The target is the regulatory protein RecX from Pseudomonadota.

Target sequence: MSASDRPGLSNSPEPSRKPAFQPSLKGRALRLLSQREHTRRELERKLARFEEEPGTLAQALDELQARGFLDERRAAESLAHRRASAYGAARLRQEMQDKGLDRALITQTLAGLQDSEEARARQVWQRRFDAIPVDAKDRARQGRFLLSRGFSGDVVRRVLSIQVLEPEDRELGSECLDDRNSKS

Starting binder sequence: MDLRKTLKKFIDGFFDLYEKGNGKELKKYAKELRKFIKKFKKSDEEDKFFVKFAEKILDFIEDQ

Structure prediction before any mutation:
Amino acid sequence: MSASDRPGLSNSPEPSRKPAFQPSLKGRALRLLSQREHTRRELERKLARFEEEPGTLAQALDELQARGFLDERRAAESLAHRRASAYGAARLRQEMQDKGLDRALITQTLAGLQDSEEARARQVWQRRFDAIPVDAKDRARQGRFLLSRGFSGDVVRRVLSIQVLEPEDRELGSECLDDRNSKS
Amino acid sequence: MDLRKTLKKFIDGFFDLYEKGNGKELKKYAKELRKFIKKFKKSDEEDKFFVKFAEKILDFIEDQ
Repeated sequence: MSASDRPGLSNSPEPSRKPAFQPSLKGRALRLLSQREHTRRELERKLARFEEEPGTLAQALDELQARGFLDERRAAESLAHRRASAYGAARLRQEMQDKGLDRALITQTLAGLQDSEEARARQVWQRRFDAIPVDAKDRARQGRFLLSRGFSGDVVRRVLSIQVLEPEDRELGSECLDDRNSKS
Repeated sequence: MDLRKTLKKFIDGFFDLYEKGNGKELKKYAKELRKFIKKFKKSDEEDKFFVKFAEKILDFIEDQ
């Protein structure tokens, strides 16, 4: 008569799973901050689902800020540095506002980019378009693209004016009278 | 040199020790991290972010 070869059922159910080590909110935030600068709002959005008690995420971020791991000024400069090759000041302002940076810091950060905005717009134009505008409608189309990237109207006009060297191109490029700047 | 991978291991190691609260192990970790930072400091501009972050970890450990 063979003995039962089953391992003892008295060992079931399996013990509760080993407590999974779960990083704290501070630990999760430190990992994100070790990869790049973040704004406080970025961390709040990424970590909200891990907050078990109201206010504990705010406490964790307050401590990281007090210790210098989280710094809104560094976050603003990092964001501007990553985005300025593709965007003008209006889009950068919008993104910085969406990420919770305060108005004074946004204004200060963008002031440091003002002198390069036209050169950056020309680089964006060169990557997107392979020919100068062929008529007033094409100029408007190319201008709308550069405006959508957040470059100012003055910058857009200068980029498209220098790219088009026609005698009639005084403000908005080749024109028929109906397309002339009726809103100015 | 795969600096990002190596530094990530150090940062992950700090994170584990910080969560466990082991001050003696943190001091040993700080010694190794300081040696790595010294070796790394002649690196290019991209590496400066990671060096500064690692130096904040050292300052944190040495404060407590």

All structures here, and all verdicts on whether binding rises, falls or holds steady, are computed rather than measured.

## Candidate 1

Would the binder hold RecX more firmly with D12K+F15I?

Prediction: Yes, more firmly. In the binder's first helix, K12 gives up the salt bridge D12 made to target R31. Where F15 rested on R31, I15 also reaches target G27 and L30. The pose shifts, and binder E19 meets target P23. Either substitution could be responsible, and both carry forward.

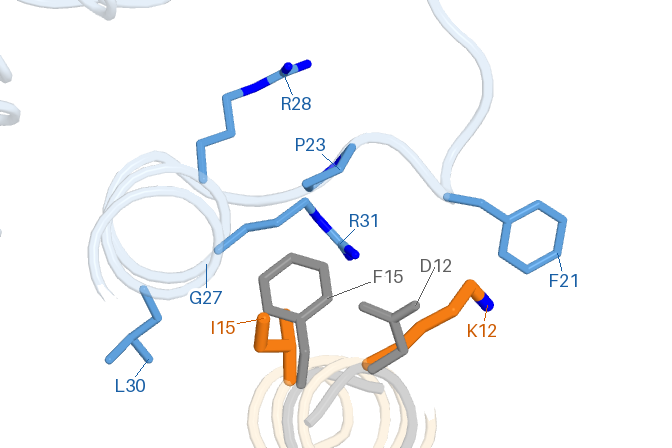
F15I and D12K near target G27, L30 and R31, with old side chains gray, new ones orange and target residues blue. These views use one predicted model apiece and draw its polar contacts as dashes; the text follows the consensus of the predictions, so the two can differ.

## Candidate 2

Would F49Y bind better or worse than the best design so far?

Prediction: Worse. F49, in the binder's third helix, lies against target S34 through E37. Tyrosine keeps that packing and adds hydrogen bonds to the backbone of target L33, R36 and E37, while binder E19 loses target P23. The new bonds may not repay the cost of taking a hydroxyl out of water. F49 stays.

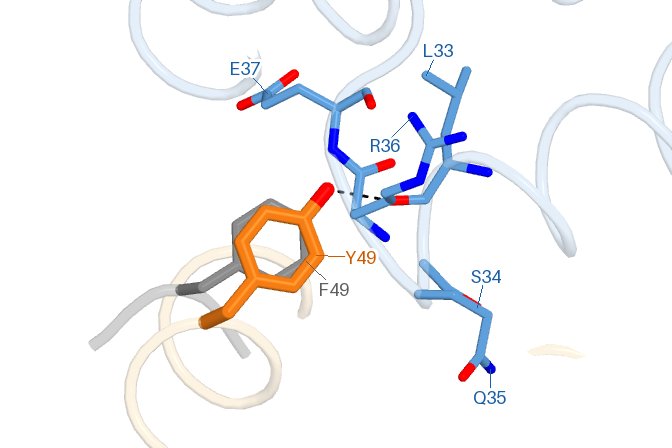
F49Y beside target L33 through E37.

## Candidate 3

Would I15Y+F50Y make binding weaker or stronger?

Prediction: Weaker, most likely. Binder Y15 reaches target F21 and P23 and hydrogen-bonds to R31, but leaves L30, and binder E19 loses P23. Binder position 50 only grazes the target either way. Losing the hydrophobic L30 contact may matter, though neither substitution is isolated. Both are dropped.

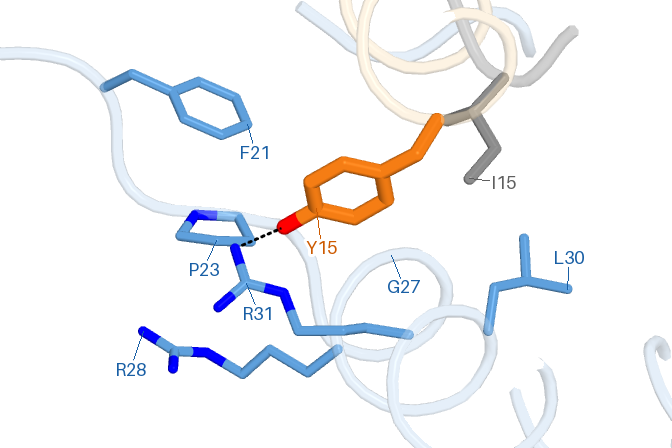
I15Y among target F21, P23, G27, L30 and R31.

## Candidate 4

Would E19Q give the binder a firmer hold?

Prediction: No, about as firm as before. Binder E19 touches target P23 and hydrogen-bonds to the side chain and backbone of S24. Glutamine settles against target G27 instead, suggesting those bonds are dispensable. E19 stays.

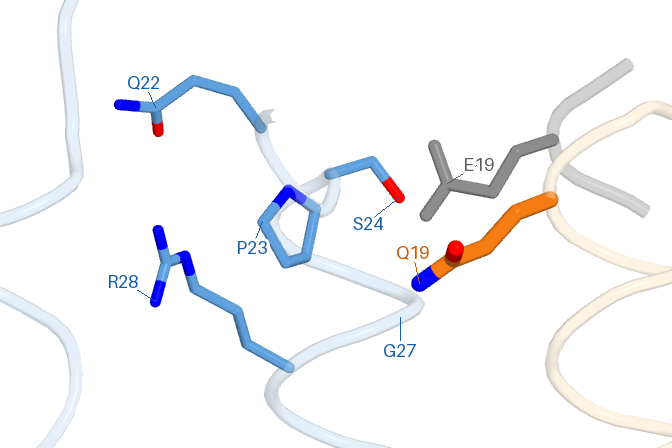
E19Q near target P23, S24 and G27.

## Candidate 5

Does E19K+Q64E bind better or worse than the best design so far?

Prediction: Worse. Binder K19 loses the bonds to target S24 and brings a positive charge near target R31. At the binder's tail, E64 turns a glancing contact with target R67 into a salt bridge. Since glutamine shed the S24 bonds harmlessly, charge repulsion is a plausible cause. Neither substitution is kept.

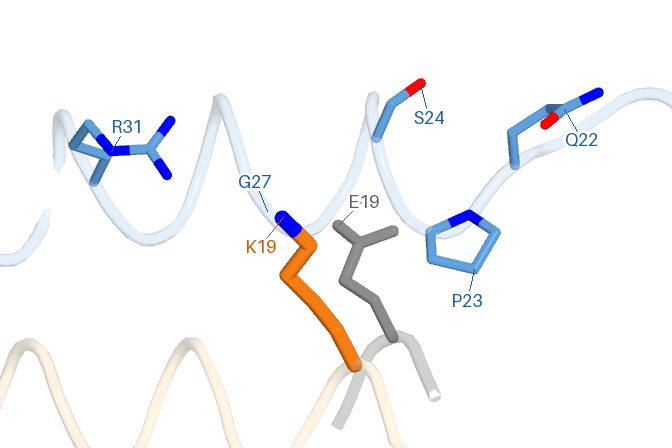
E19K near target P23, S24 and R31.

## Candidate 6

Would F60D weaken binding or strengthen it?

Prediction: Probably neither. In the binder's third helix, F60 leans on target R67 and F69. Aspartate still touches F69 and forms a salt bridge with R67, which also gains a hydrogen bond from binder Y18. These polar contacts may offset the missing ring. F60 stays.

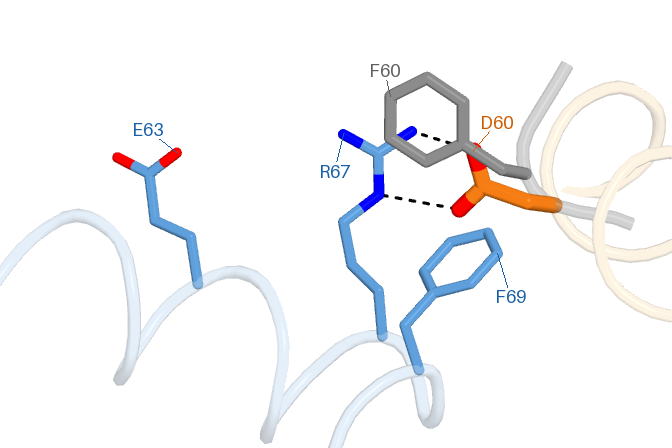
F60D with target E63, R67 and F69.

## Candidate 7

With I15V+E19D, would the binder hold on more firmly?

Prediction: No, about as firmly. Both side chains shorten but keep their chemistry. Binder V15 still meets target G27, L30 and R31, and D19 preserves the hydrogen bonds to target S24. The pair is not carried forward.

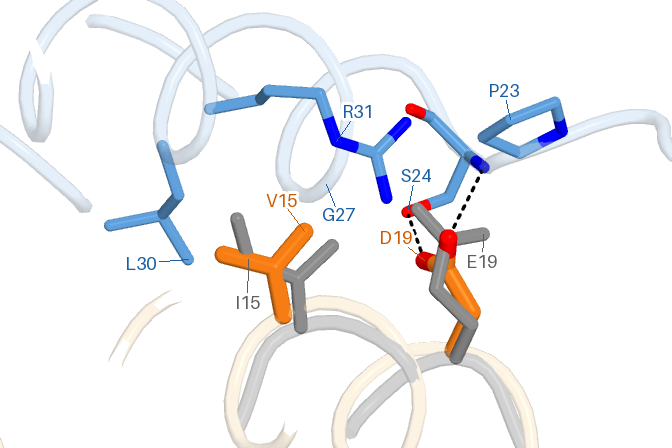
E19D and I15V near target S24, G27, L30 and R31, with the old binder laid onto the new pose.

## Candidate 8

Is K12E better or worse for binding?

Prediction: Neither; about the same. Binder K12 has no stable partner, and glutamate only brushes target R31. Charge here seems to matter little, which hints that F15I drove the first candidate's gain. K12 stays.

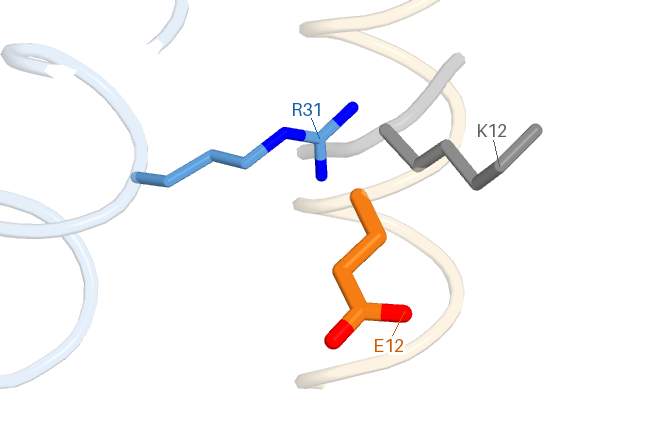
K12E beside target R31.

## Candidate 9

Would F14L bind more weakly or more strongly than the best design so far?

Prediction: Much more strongly, most likely. F14, in the binder's first helix, only skims target L30, and leucine makes no lasting target contact. Binder I57 gains L30, while I11 loses target S34 and I15 loses target G27. These contacts do not explain so large a gain; perhaps the smaller side chain lets the binder's helices settle differently. F14L carries forward.

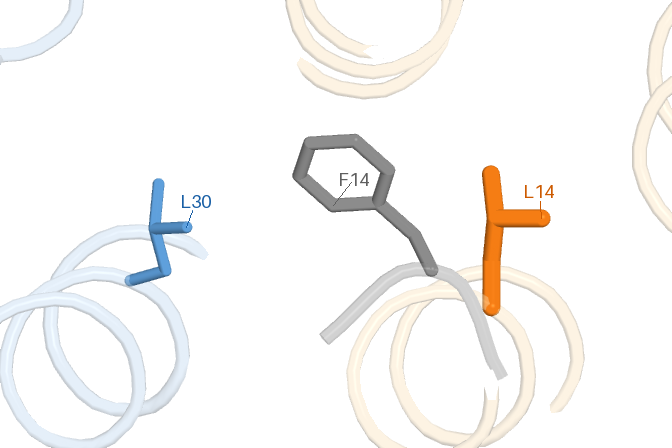
F14L beside target L30.

## Candidate 10

Would I15D+D63M tighten the binder's grip?

Prediction: No, it loosens greatly. Binder I15 had covered target L30 and R31, and D63, in the third helix, had a salt bridge to target R67. The variant cannot be placed reliably, so its contacts are unknown. Putting a charge against L30 and removing the bridge could both hurt. Both substitutions are dropped.

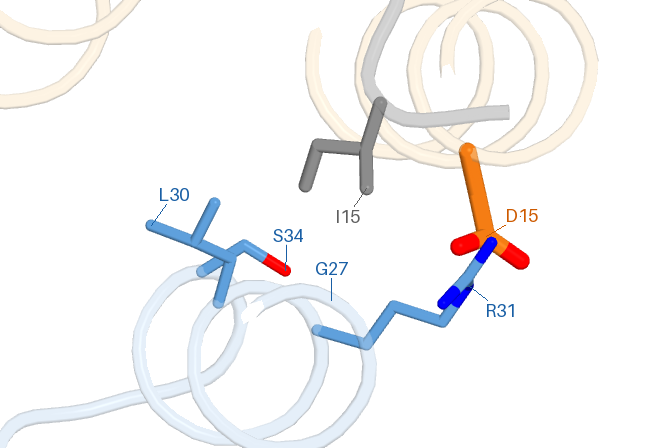
I15D near target G27, L30, R31 and S34, with the variant laid onto the earlier design's pose.

## Candidate 11

Would K20Q bind better or worse?

Prediction: About the same. K20, in the binder's first helix, has no steady contact, and glutamine scarcely reaches target P19, so there seems little to gain or lose. K20 stays.

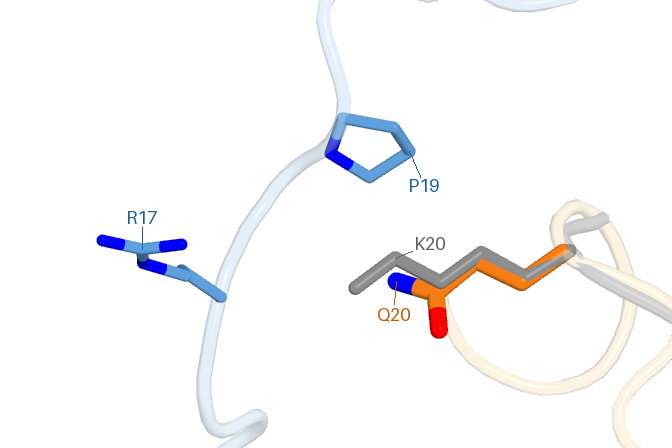
K20Q near target R17 and P19, with the old binder laid onto the new pose.

## Candidate 12

Is binding weaker or stronger with E45R+I57L?

Prediction: Stronger, most likely. Both sit in the binder's third helix. E45 had no regular partner, whereas the longer arginine lies against target H81. Binder L57 keeps isoleucine's contact with target F69 but lets go of L30. The extra reach or the reshaped hydrophobic side chain could explain the gain, and both carry forward.

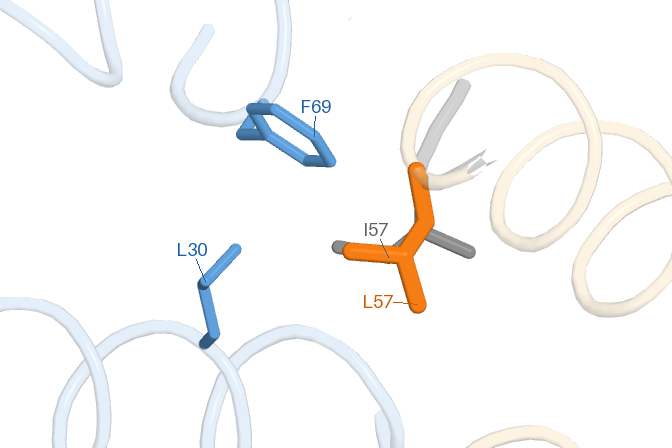
I57L with target L30 and F69.

## Candidate 13

Would the binder hold RecX more firmly with E19D+F49Y?

Prediction: No, about as firmly as before. Binder D19 keeps the bonds to target S24 and adds a salt bridge to R31. Binder Y49 again bonds to the target backbone, while R45 loses target H81. The bridge may offset a tyrosine that was unfavorable alone, though the surrounding design has also changed. Neither is kept.

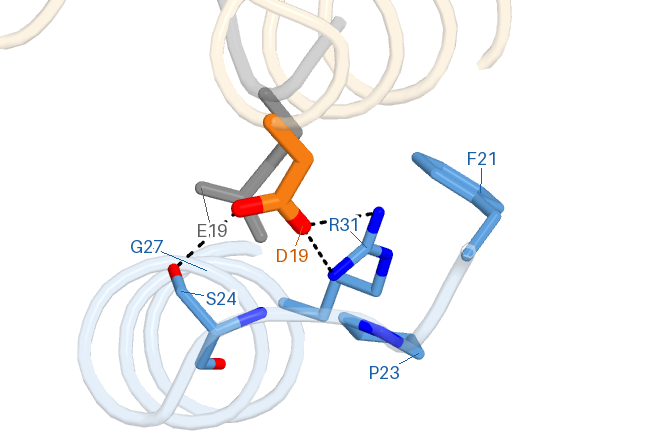
E19D among target F21, P23, S24 and R31.

## Candidate 14

Does E19Y+F53L bind better or worse than the best design so far?

Prediction: Far worse. Binder Y19 trades the target S24 bonds for packing against P23, R28 and R31. In the binder's third helix, F53 spanned target L30, L33, S34 and F69, but leucine retains only F69. The pose shifts, and binder F49 loses target S34 and Q35. Uncovering this largely hydrophobic patch is a likely cost, though Y19 may share the blame. Both are dropped.

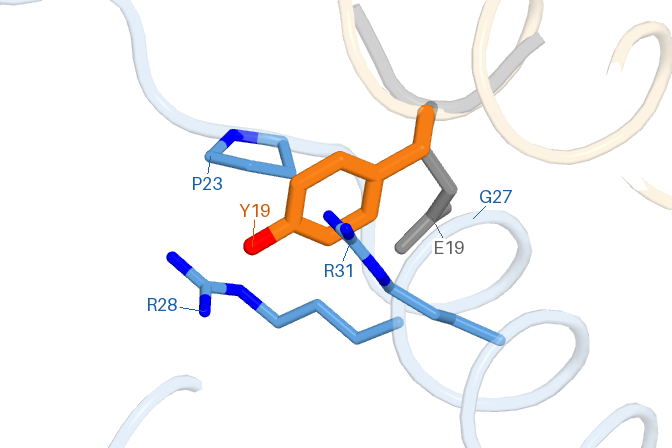
E19Y near target P23, R28 and R31, with the old binder laid onto the new pose.

## Candidate 15

Would F53Y+L57F weaken binding or strengthen it?

Prediction: Probably neither. Binder Y53 keeps a ring against target L33, S34 and F69 and hydrogen-bonds to the backbone of L30. Binder F57 touches L30 as well as F69. The patch appears to accept the bulk without rewarding it, and the pair is not kept.

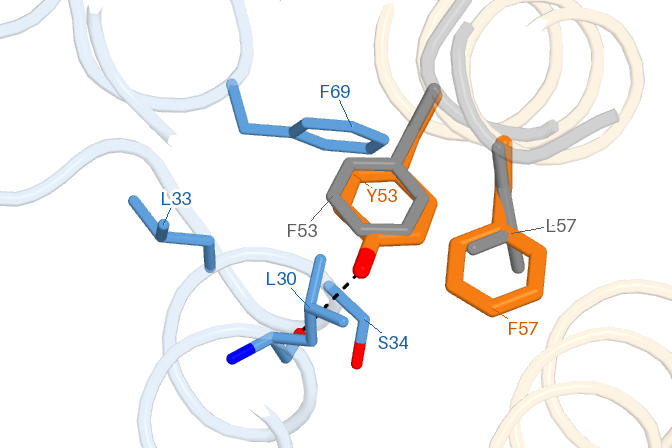
F53Y and L57F with target L30, L33, S34 and F69.

## What RecX wants from a binder

The best design overall is candidate 12, which carries D12K+F14L+F15I+E45R+I57L and is predicted to bind far better than the start.

Final sequence: MDLRKTLKKFIKGLIDLYEKGNGKELKKYAKELRKFIKKFKKSDREDKFFVKFAEKLLDFIEDQ

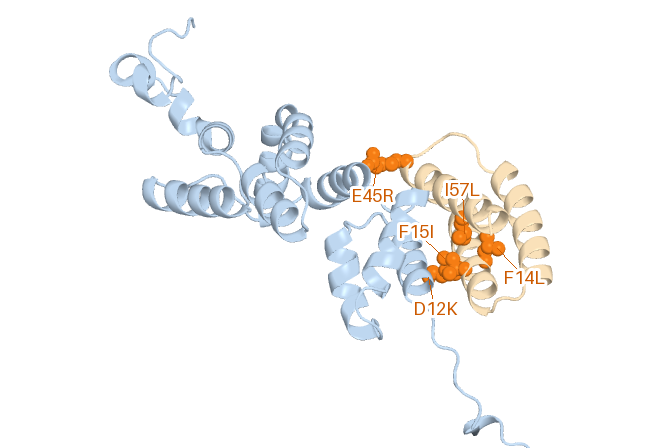
The final complex, with the target pale blue, the binder pale orange and side chains that differ from the start as orange spheres.

In the binder's first helix, the predictions favor a compact hydrophobic residue at 15, isoleucine or valine, against target L30 and R31, with binder D16 forming a salt bridge to R31. They strongly prefer leucine to phenylalanine at 14, despite its lack of direct contact. Position 19, near target S24, accepts glutamate, aspartate or glutamine.

In the third helix, they favor phenylalanine at 49 along target S34 through E37, an aromatic ring at 53 between target L33 and F69, and a hydrophobic residue at 57. R45 and L57 are favored as a pair. Binder positions 60 and 63 face target R67, with phenylalanine or aspartate serving at 60 and aspartate making a salt bridge from 63.

The predictions argue against F49Y alone, despite its extra hydrogen bonds. They also caution against tyrosine or aspartate at 15, lysine or tyrosine at 19, and leucine at 53, although each of those appears only alongside another substitution.